# A nanobody against a bacterial plasmid stabilization system protein

The target, a bacterial plasmid stabilization system protein, poses a problem of mixed chemistry. Its binding site combines β-strand backbone with helices, and greasy side chains lie beside charged ones. A binder has to cover the hydrophobic surface without leaving polar groups stranded. All structures and binding outcomes here are computed predictions, not measurements.

Target sequence: MTFKDVYILKDAVNDLEDGKIFYDQQELGVGDYFWDSVLADMESLMIHAGIHKKSNALHQMLAKRFPYVIYYEIKNDIVYVVAVLPMRRNPVWIIKKLEERS

Starting nanobody: EVQLVESGGGLVQTGDSLRLSCAASGSDVLVLKWAWFRQAPGKQRELVARVVGASRTDYADFAKVRFTISRDTAKQTVYLQMSSLRPEDTAVYYCAVELFDRYYWGQGTQVTVSS

Structure prediction before any mutation:
Amino acid sequence: MTFKDVYILKDAVNDLEDGKIFYDQQELGVGDYFWDSVLADMESLMIHAGIHKKSNALHQMLAKRFPYVIYYEIKNDIVYVVAVLPMRRNPVWIIKKLEERS
Amino acid sequence: EVQLVESGGGLVQTGDSLRLSCAASGSDVLVLKWAWFRQAPGKQRELVARVVGASRTDYADFAKVRFTISRDTAKQTVYLQMSSLRPEDTAVYYCAVELFDRYYWGQGTQVTVSS
Repeated sequence: MTFKDVYILKDAVNDLEDGKIFYDQQELGVGDYFWDSVLADMESLMIHAGIHKKSNALHQMLAKRFPYVIYYEIKNDIVYVVAVLPMRRNPVWIIKKLEERS
Repeated sequence: EVQLVESGGGLVQTGDSLRLSCAASGSDVLVLKWAWFRQAPGKQRELVARVVGASRTDYADFAKVRFTISRDTAKQTVYLQMSSLRPEDTAVYYCAVELFDRYYWGQGTQVTVSS
């Protein structure tokens, strides 16, 4: 139940920025809400990491308010968020994207 | 290696307000843990305020009423809003981030409060 920390890797930060841009283009200000909401989801991993679905060493947590999946791994009691990707993407595309980051 | 750049310090009068800023760059991860410290001449560096979680902030007793820490995570920037400044607030103010159980420090920005 007690992880040392949650770190959001640079590729995942870029994913968040892409999402922020996308939602701001729909309605100004929604991008900030997206960012803050998904960040809060990721910080909840301090308590809830390891309980989510896992495939090939990556756990997958559904974001609460946006159709995104948070992909993370655990090393030495530290959570590393590797990607934050839209839920409705082609599964082959998702796998390829994650492999590019390993 | 993370690099921190503080700004916003200066000479002000008693009762004035001042906003300090600190921007982080060069980190391989998103910086989430921020702090402001200060060091007056001849004294040890002391915590002013920190942000340690999604919404958790901690303040030193002297800062609880007059100072506000905030962060803009998207810009990787932390702020310290200081109000009702007093001569005893005169110090070098340092931005700090905590990553991988280590602190990284800025060069500091001088705040001088005159009578």

Numbering is sequential along each chain and follows no antibody scheme. Each design is compared with the baseline, the best sequence so far.

## CDR1 and CDR2 along the strand and helices

The first design has alanine in place of Val29, a CDR1 residue resting against target Tyr7 and Leu9. Predicted binding improves, and Ala29 joins the baseline. Alanine keeps the Leu9 contact and gives up Tyr7. A smaller side chain may let the loop settle more comfortably against the strand.

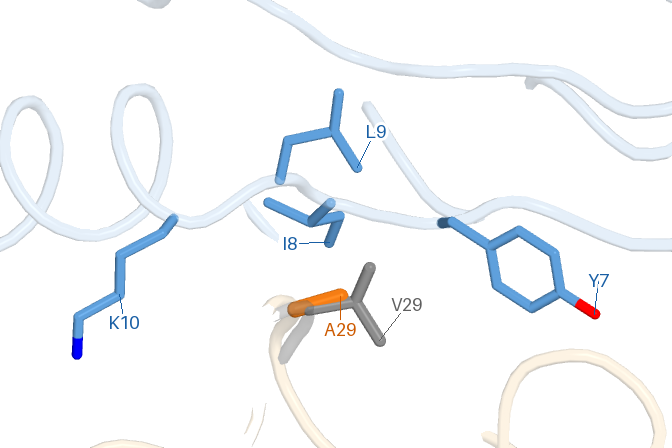
Alanine (orange) in place of Val29 (gray), with target Tyr7, Ile8, Leu9 and Lys10 in blue. Dashes in these pictures mark polar contacts in a single prediction; the text counts only contacts that most of the models share.

The binder is next altered by arginine in place of Ala54, a CDR2 residue that grazes target Glu43. Its modelled grip loosens, so alanine stays. Arginine lies against target Ala40 and Glu43, but binder Arg71 loses its salt bridge to Glu43. In this setting, the two arginines may compete for one carboxylate.

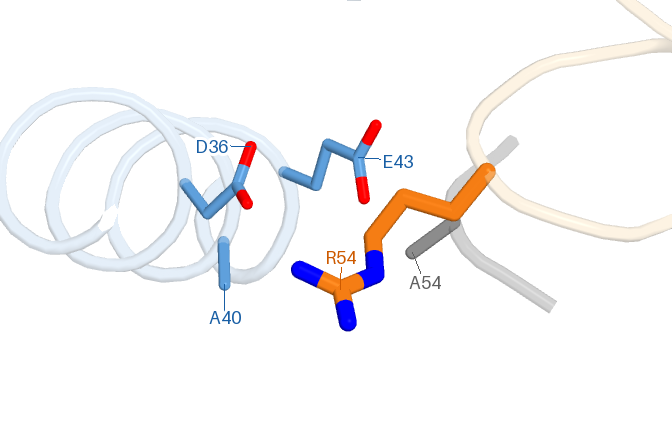
Arginine in place of Ala54, with target Asp36, Ala40 and Glu43.

A change is made in CDR1: tyrosine in place of Leu32, which lightly touches target Val6, Ile8, Leu39 and Glu43. The predicted outcome is a steep decline. No reliable complex emerges, but a rigid phenol ring is plausibly too large for the space between strand and helix.

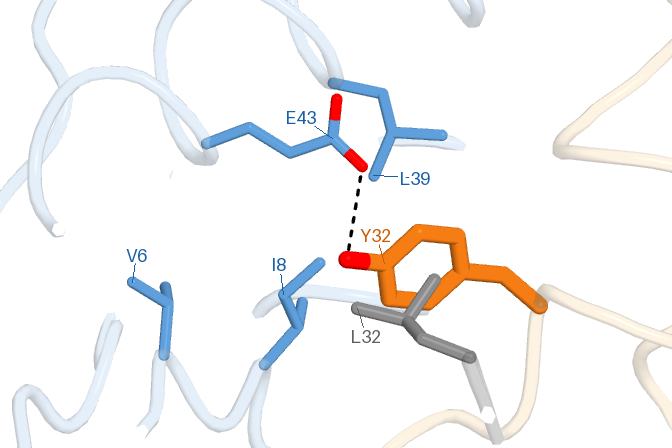
Tyrosine in place of Leu32, with target Val6, Ile8, Leu39 and Glu43.

Binding is then assessed with glycine in place of Ser27, a CDR1 residue that brushes target Lys10. This design is predicted to bind about as strongly as the baseline, which keeps serine. Glycine makes the same faint contact, suggesting that the hydroxyl contributes little.

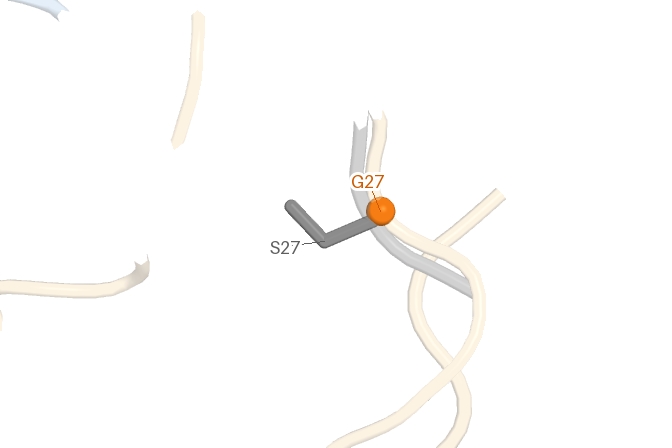
Glycine in place of Ser27, with no target residue close enough to draw.

Binder Leu30, in CDR1, shares a backbone hydrogen bond with target Ile8 and nestles among Ile8, Val13 and Trp35. If phenylalanine takes its place, the computed verdict is severe impairment. The binder cannot be placed with confidence. Both side chains are hydrophobic, so size or shape is the likely obstacle.

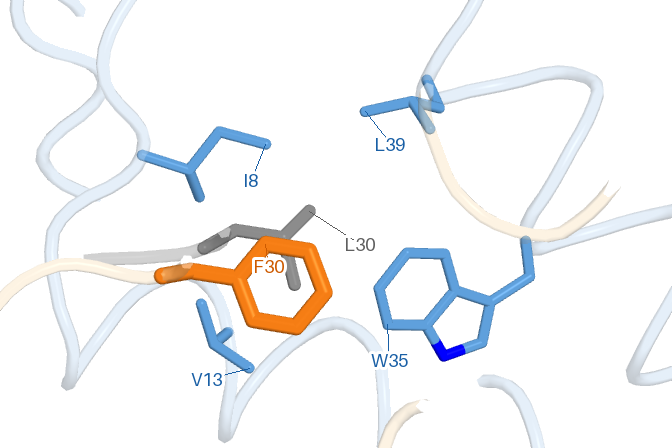
Phenylalanine in place of Leu30, with target Ile8, Val13, Trp35 and Leu39.

With leucine in place of Ala29, which contacts target Leu9, predicted binding deteriorates sharply. The model gives no dependable arrangement of the pair. As with alanine's advantage over valine, this points to limited room beside the strand.

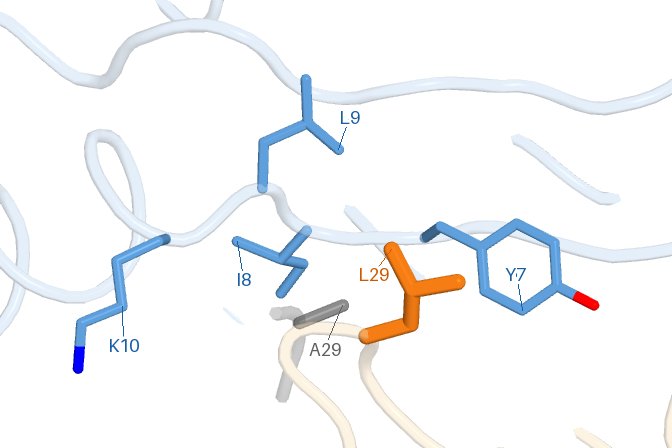
Leucine in place of Ala29, with target Tyr7, Ile8, Leu9 and Lys10.

The same contact with target Leu9 is altered by arginine in place of Ala29. The expected grip becomes much looser, and the binding geometry is uncertain. Arginine probably crowds the loop too, while bringing charge to a hydrophobic spot.

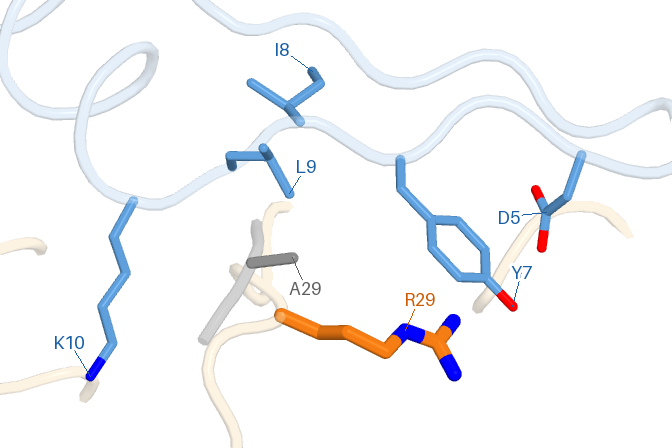
Arginine in place of Ala29, with target Asp5, Tyr7, Ile8, Leu9 and Lys10.

Another mutation puts glutamine in place of Ser27, at the fringe of target Lys10. The outcome is a large decline in predicted binding, with no trustworthy complex to inspect. Serine's faint contact does not explain so great a loss.

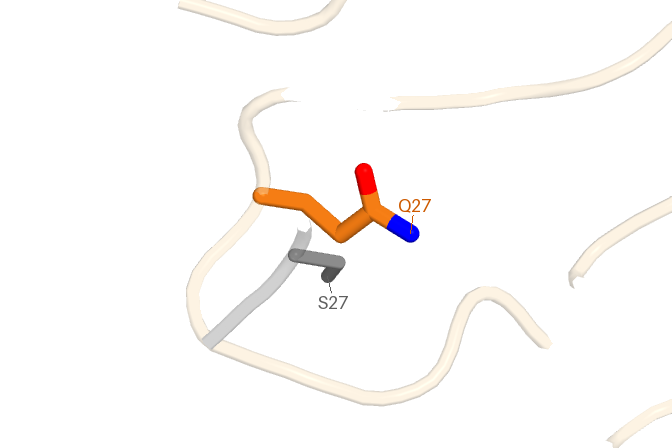
Glutamine in place of Ser27, with no target residue near enough to show.

## Around target Tyr7 and Ile8

Binding is assessed with leucine in place of Phe100, a CDR3 residue that leans on target Tyr7 and hydrogen-bonds to it through the backbone. The design is predicted to bind far less strongly than the baseline. Its position on the target is unresolved, but leucine may be a poor substitute for a flat ring against tyrosine.

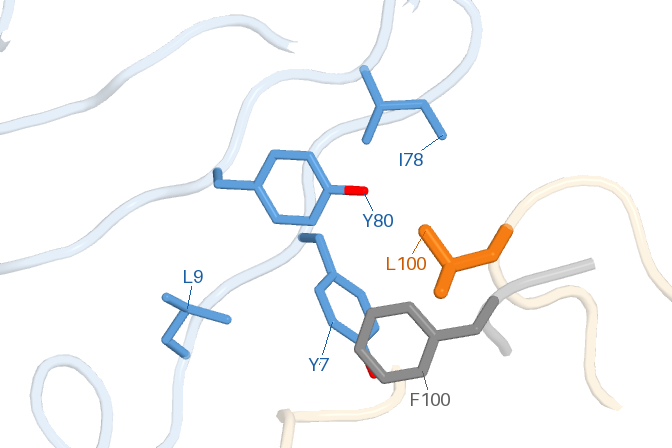
Leucine in place of Phe100, with target Tyr7, Leu9, Ile78 and Tyr80.

If arginine is introduced in place of Leu30, amid target Ile8, Val13 and Trp35, the predicted verdict is heavy impairment. No convincing bound structure results. Burying a charge in this hydrophobic cluster would probably cost hydration with little in return.

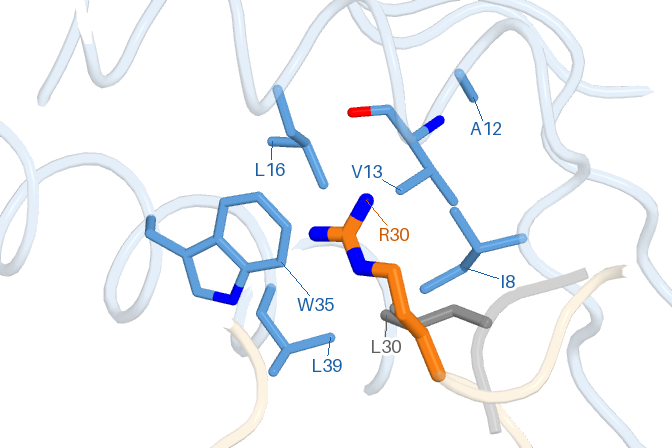
Arginine in place of Leu30, laid onto the earlier design's pose, with target Ile8, Ala12, Val13, Leu16, Trp35 and Leu39.

## The helix face and the binder's charged loop residues

The next design has leucine in place of Ala54, which only skims target Glu43. Computed binding improves, and Leu54 joins Ala29 in the baseline. Leucine rests against target Ala40 and Glu43, its backbone hydrogen-bonds to Glu43, and binder Leu32 now settles onto target Leu39. Fuller coverage of the helix, with binder Arg71's salt bridge intact, may explain the gain.

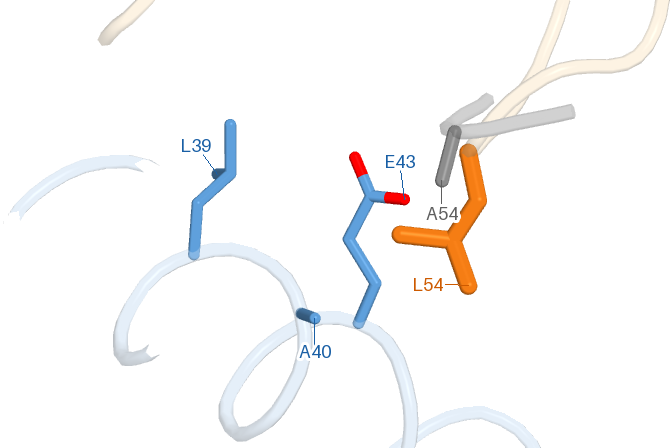
Leucine in place of Ala54, with target Leu39, Ala40 and Glu43.

CDR3 is altered by glutamate in place of Arg102, which has no consistent contact with the target. The modelled grip stays much as it was, and the baseline keeps arginine. Glutamate finds no lasting partner either, which probably explains why reversing the charge matters so little.

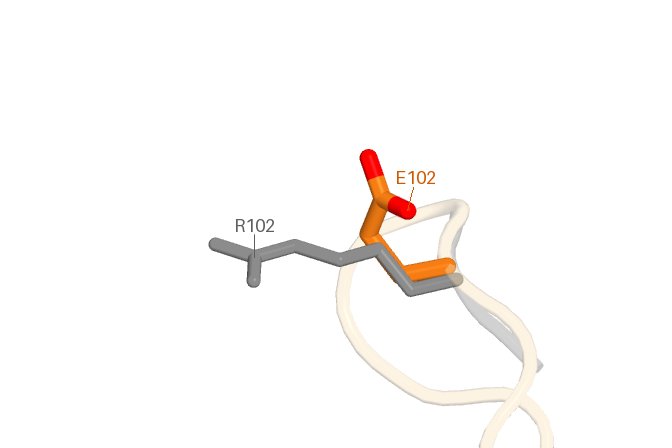
Glutamate in place of Arg102, with no target residue within drawing range.

A change is made next door: glycine in place of Asp101, whose backbone hydrogen-bonds to target Tyr7. The predicted outcome is a decline. Glycine merely brushes Tyr7. Binder Leu30 gains contact with target Leu39, but binder Leu32 and Thr73 lose their packing against target Leu39 and Trp35, respectively. A more flexible CDR3 may shift how the whole nanobody sits.

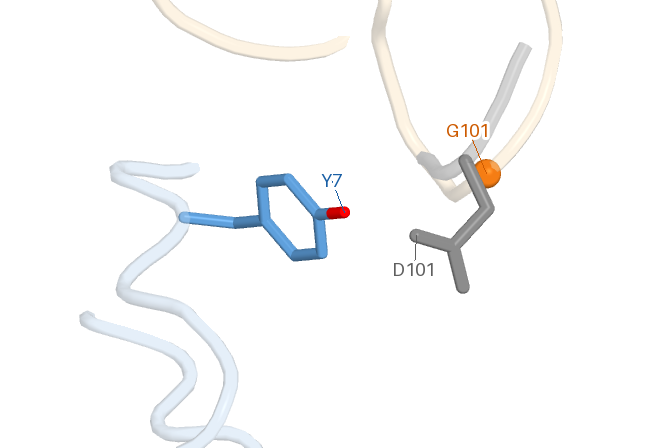
Glycine in place of Asp101, with target Tyr7.

In CDR1, binding is assessed with tyrosine in place of Asp28, which forms a backbone-to-backbone hydrogen bond with target Lys10. The design is expected to bind far more weakly than the baseline, and it yields no reliable complex. A backbone contact alone does not explain this, though aspartate may help shape the loop.

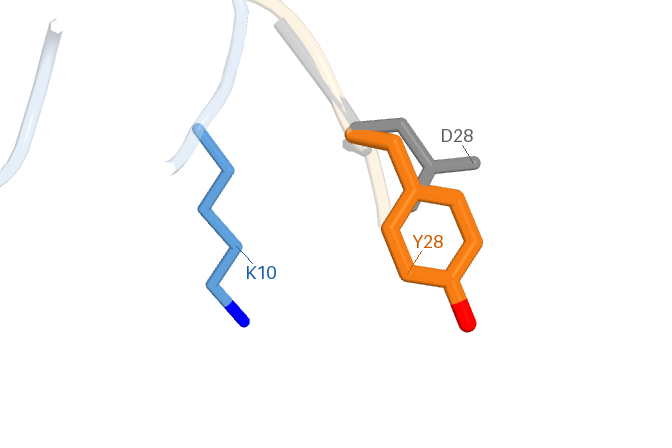
Tyrosine in place of Asp28, with target Lys10.

## The surfaces beside target Glu43 and Leu9

Binder Gly53, in CDR2, makes only glancing contact with target Glu43. If leucine takes its place, the computed verdict is improvement, and Leu53 enters the baseline. The new side chain reaches target Val6, Glu43 and Met46, although binder Thr73 loses its packing against target Trp35. Leucine likely covers a hydrophobic patch between strand and helix that glycine leaves open.

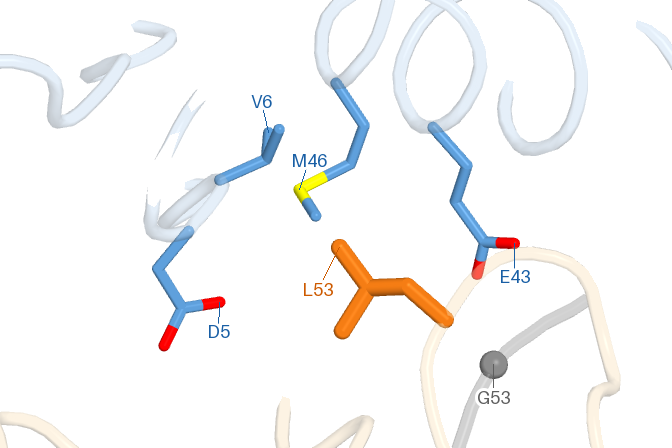
Leucine in place of Gly53, with target Asp5, Val6, Glu43 and Met46.

Next comes lysine in place of Leu54, which now lies against target Glu43 and hydrogen-bonds to it through the backbone. Predicted binding remains comparable, and leucine stays. Lysine keeps both interactions, presumably because its hydrocarbon stem can stand in for leucine and the hydrogen bond needs no particular side chain.

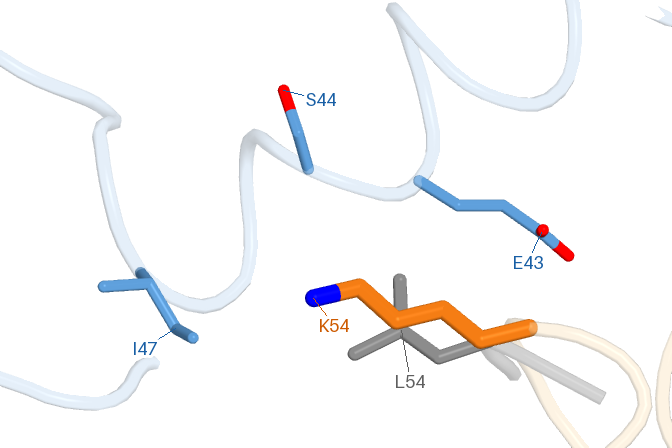
Lysine in place of Leu54, with target Glu43, Ser44 and Ile47.

The binder is altered by valine in place of Phe100, which in this baseline covers target Tyr7 and Leu9 and has a backbone hydrogen bond to Tyr7. The predicted grip loosens greatly. Valine retains both Tyr7 interactions but misses Leu9. Binder Leu54 gains target Ile47, while binder Leu32 and Leu53 lose packing against target Leu39 and Glu43, and binder Thr73 loses a hydrogen bond to target Trp35. Together with the leucine result at position 100, this suggests that the aromatic ring helps seat the binder.

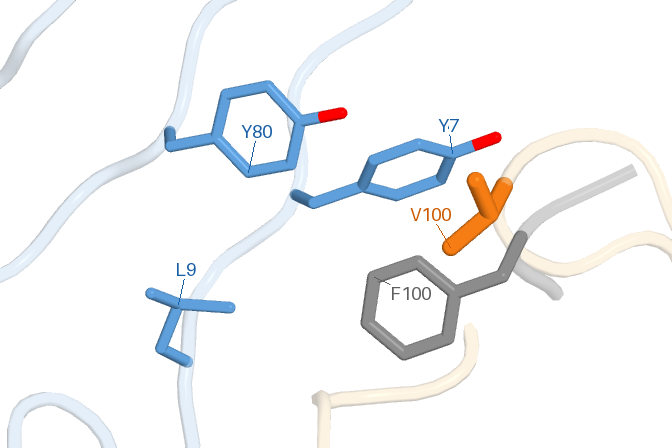
Valine in place of Phe100, with target Tyr7, Leu9 and Tyr80.

A change is made at the contact with target Glu43: arginine in place of Leu54. The computed outcome is essentially no change, so leucine remains. Arginine preserves the packing and backbone hydrogen bond, though binder Leu53 eases off Glu43. Unlike in the earlier arginine design, binder Arg71 keeps its salt bridge. Perhaps Leu53 steadies the loop and makes position 54 more tolerant.

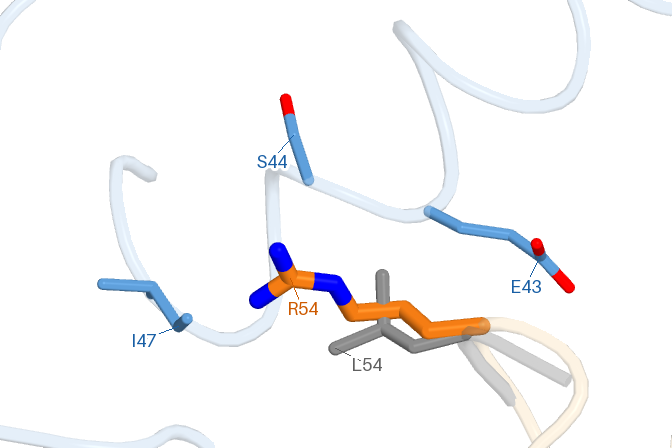
Arginine in place of Leu54, with target Glu43, Ser44 and Ile47.

Binding is assessed with tryptophan in place of Ala29, now in light contact with target Ile8, Leu9, Lys10 and Val13. The design is predicted to bind much less strongly than the baseline. Tryptophan spreads over target Tyr7, Ile8, Leu9 and Tyr80, but binder Leu32 and Phe100 lose packing against target Leu39 and Leu9, and binder Thr73 loses its hydrogen bond to target Trp35. The ring probably acts as a wedge, gaining local contacts at the expense of the wider fit.

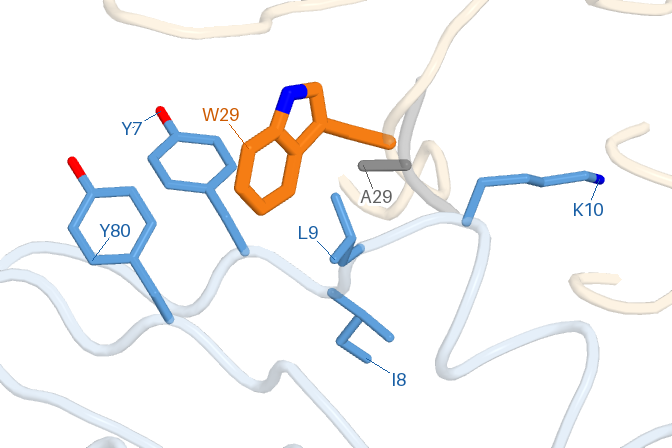
Tryptophan in place of Ala29, with target Tyr7, Ile8, Leu9, Lys10 and Tyr80.

## The whole interface

The best design has alanine in place of Val29 and leucine in place of both Gly53 and Ala54. It is predicted to bind far better than the starting nanobody, and its interface is modelled with confidence.

Final sequence: EVQLVESGGGLVQTGDSLRLSCAASGSDALVLKWAWFRQAPGKQRELVARVVLLSRTDYADFAKVRFTISRDTAKQTVYLQMSSLRPEDTAVYYCAVELFDRYYWGQGTQVTVSS

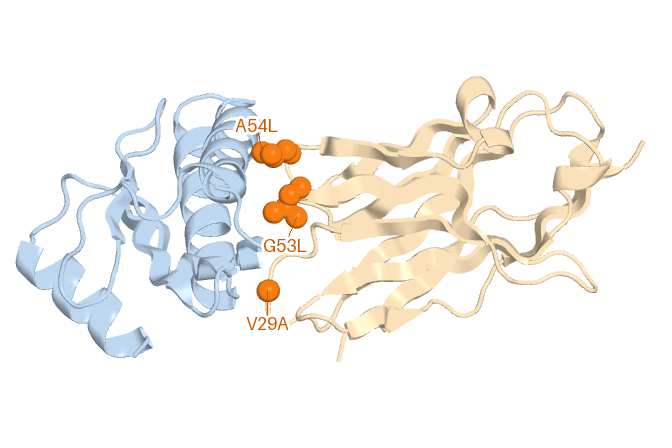
The final complex, with the target pale blue, the binder pale orange and the side chains that differ from the start as orange spheres.

Along the target's strand, the predictions favor a close-fitting CDR1: small alanine at binder position 29, leucines at 30 and 32, and aspartate at 28, with backbone hydrogen bonds to target Ile8 and Lys10. In CDR3, they favor aromatic Phe100 over target Tyr7 and Leu9, with Asp101 beside it. In CDR2, they favor hydrophobic leucine at 53, reaching target Val6 and Met46. With that present, leucine, lysine and arginine serve about equally at 54.

Salt bridges from binder Lys33 to target Asp5 and from binder Arg71 to target Glu43 also support the modelled interface, as do contacts from binder Thr73, Ala74 and Leu99, although no mutation tests these positions.

The predictions argue against bulk at binder position 29, phenylalanine or arginine at 30, tyrosine at 28 or 32, glutamine at 27, smaller aliphatic residues at 100 and glycine at 101. Overall, they favor adding hydrophobic surface at CDR2 while keeping CDR1 compact.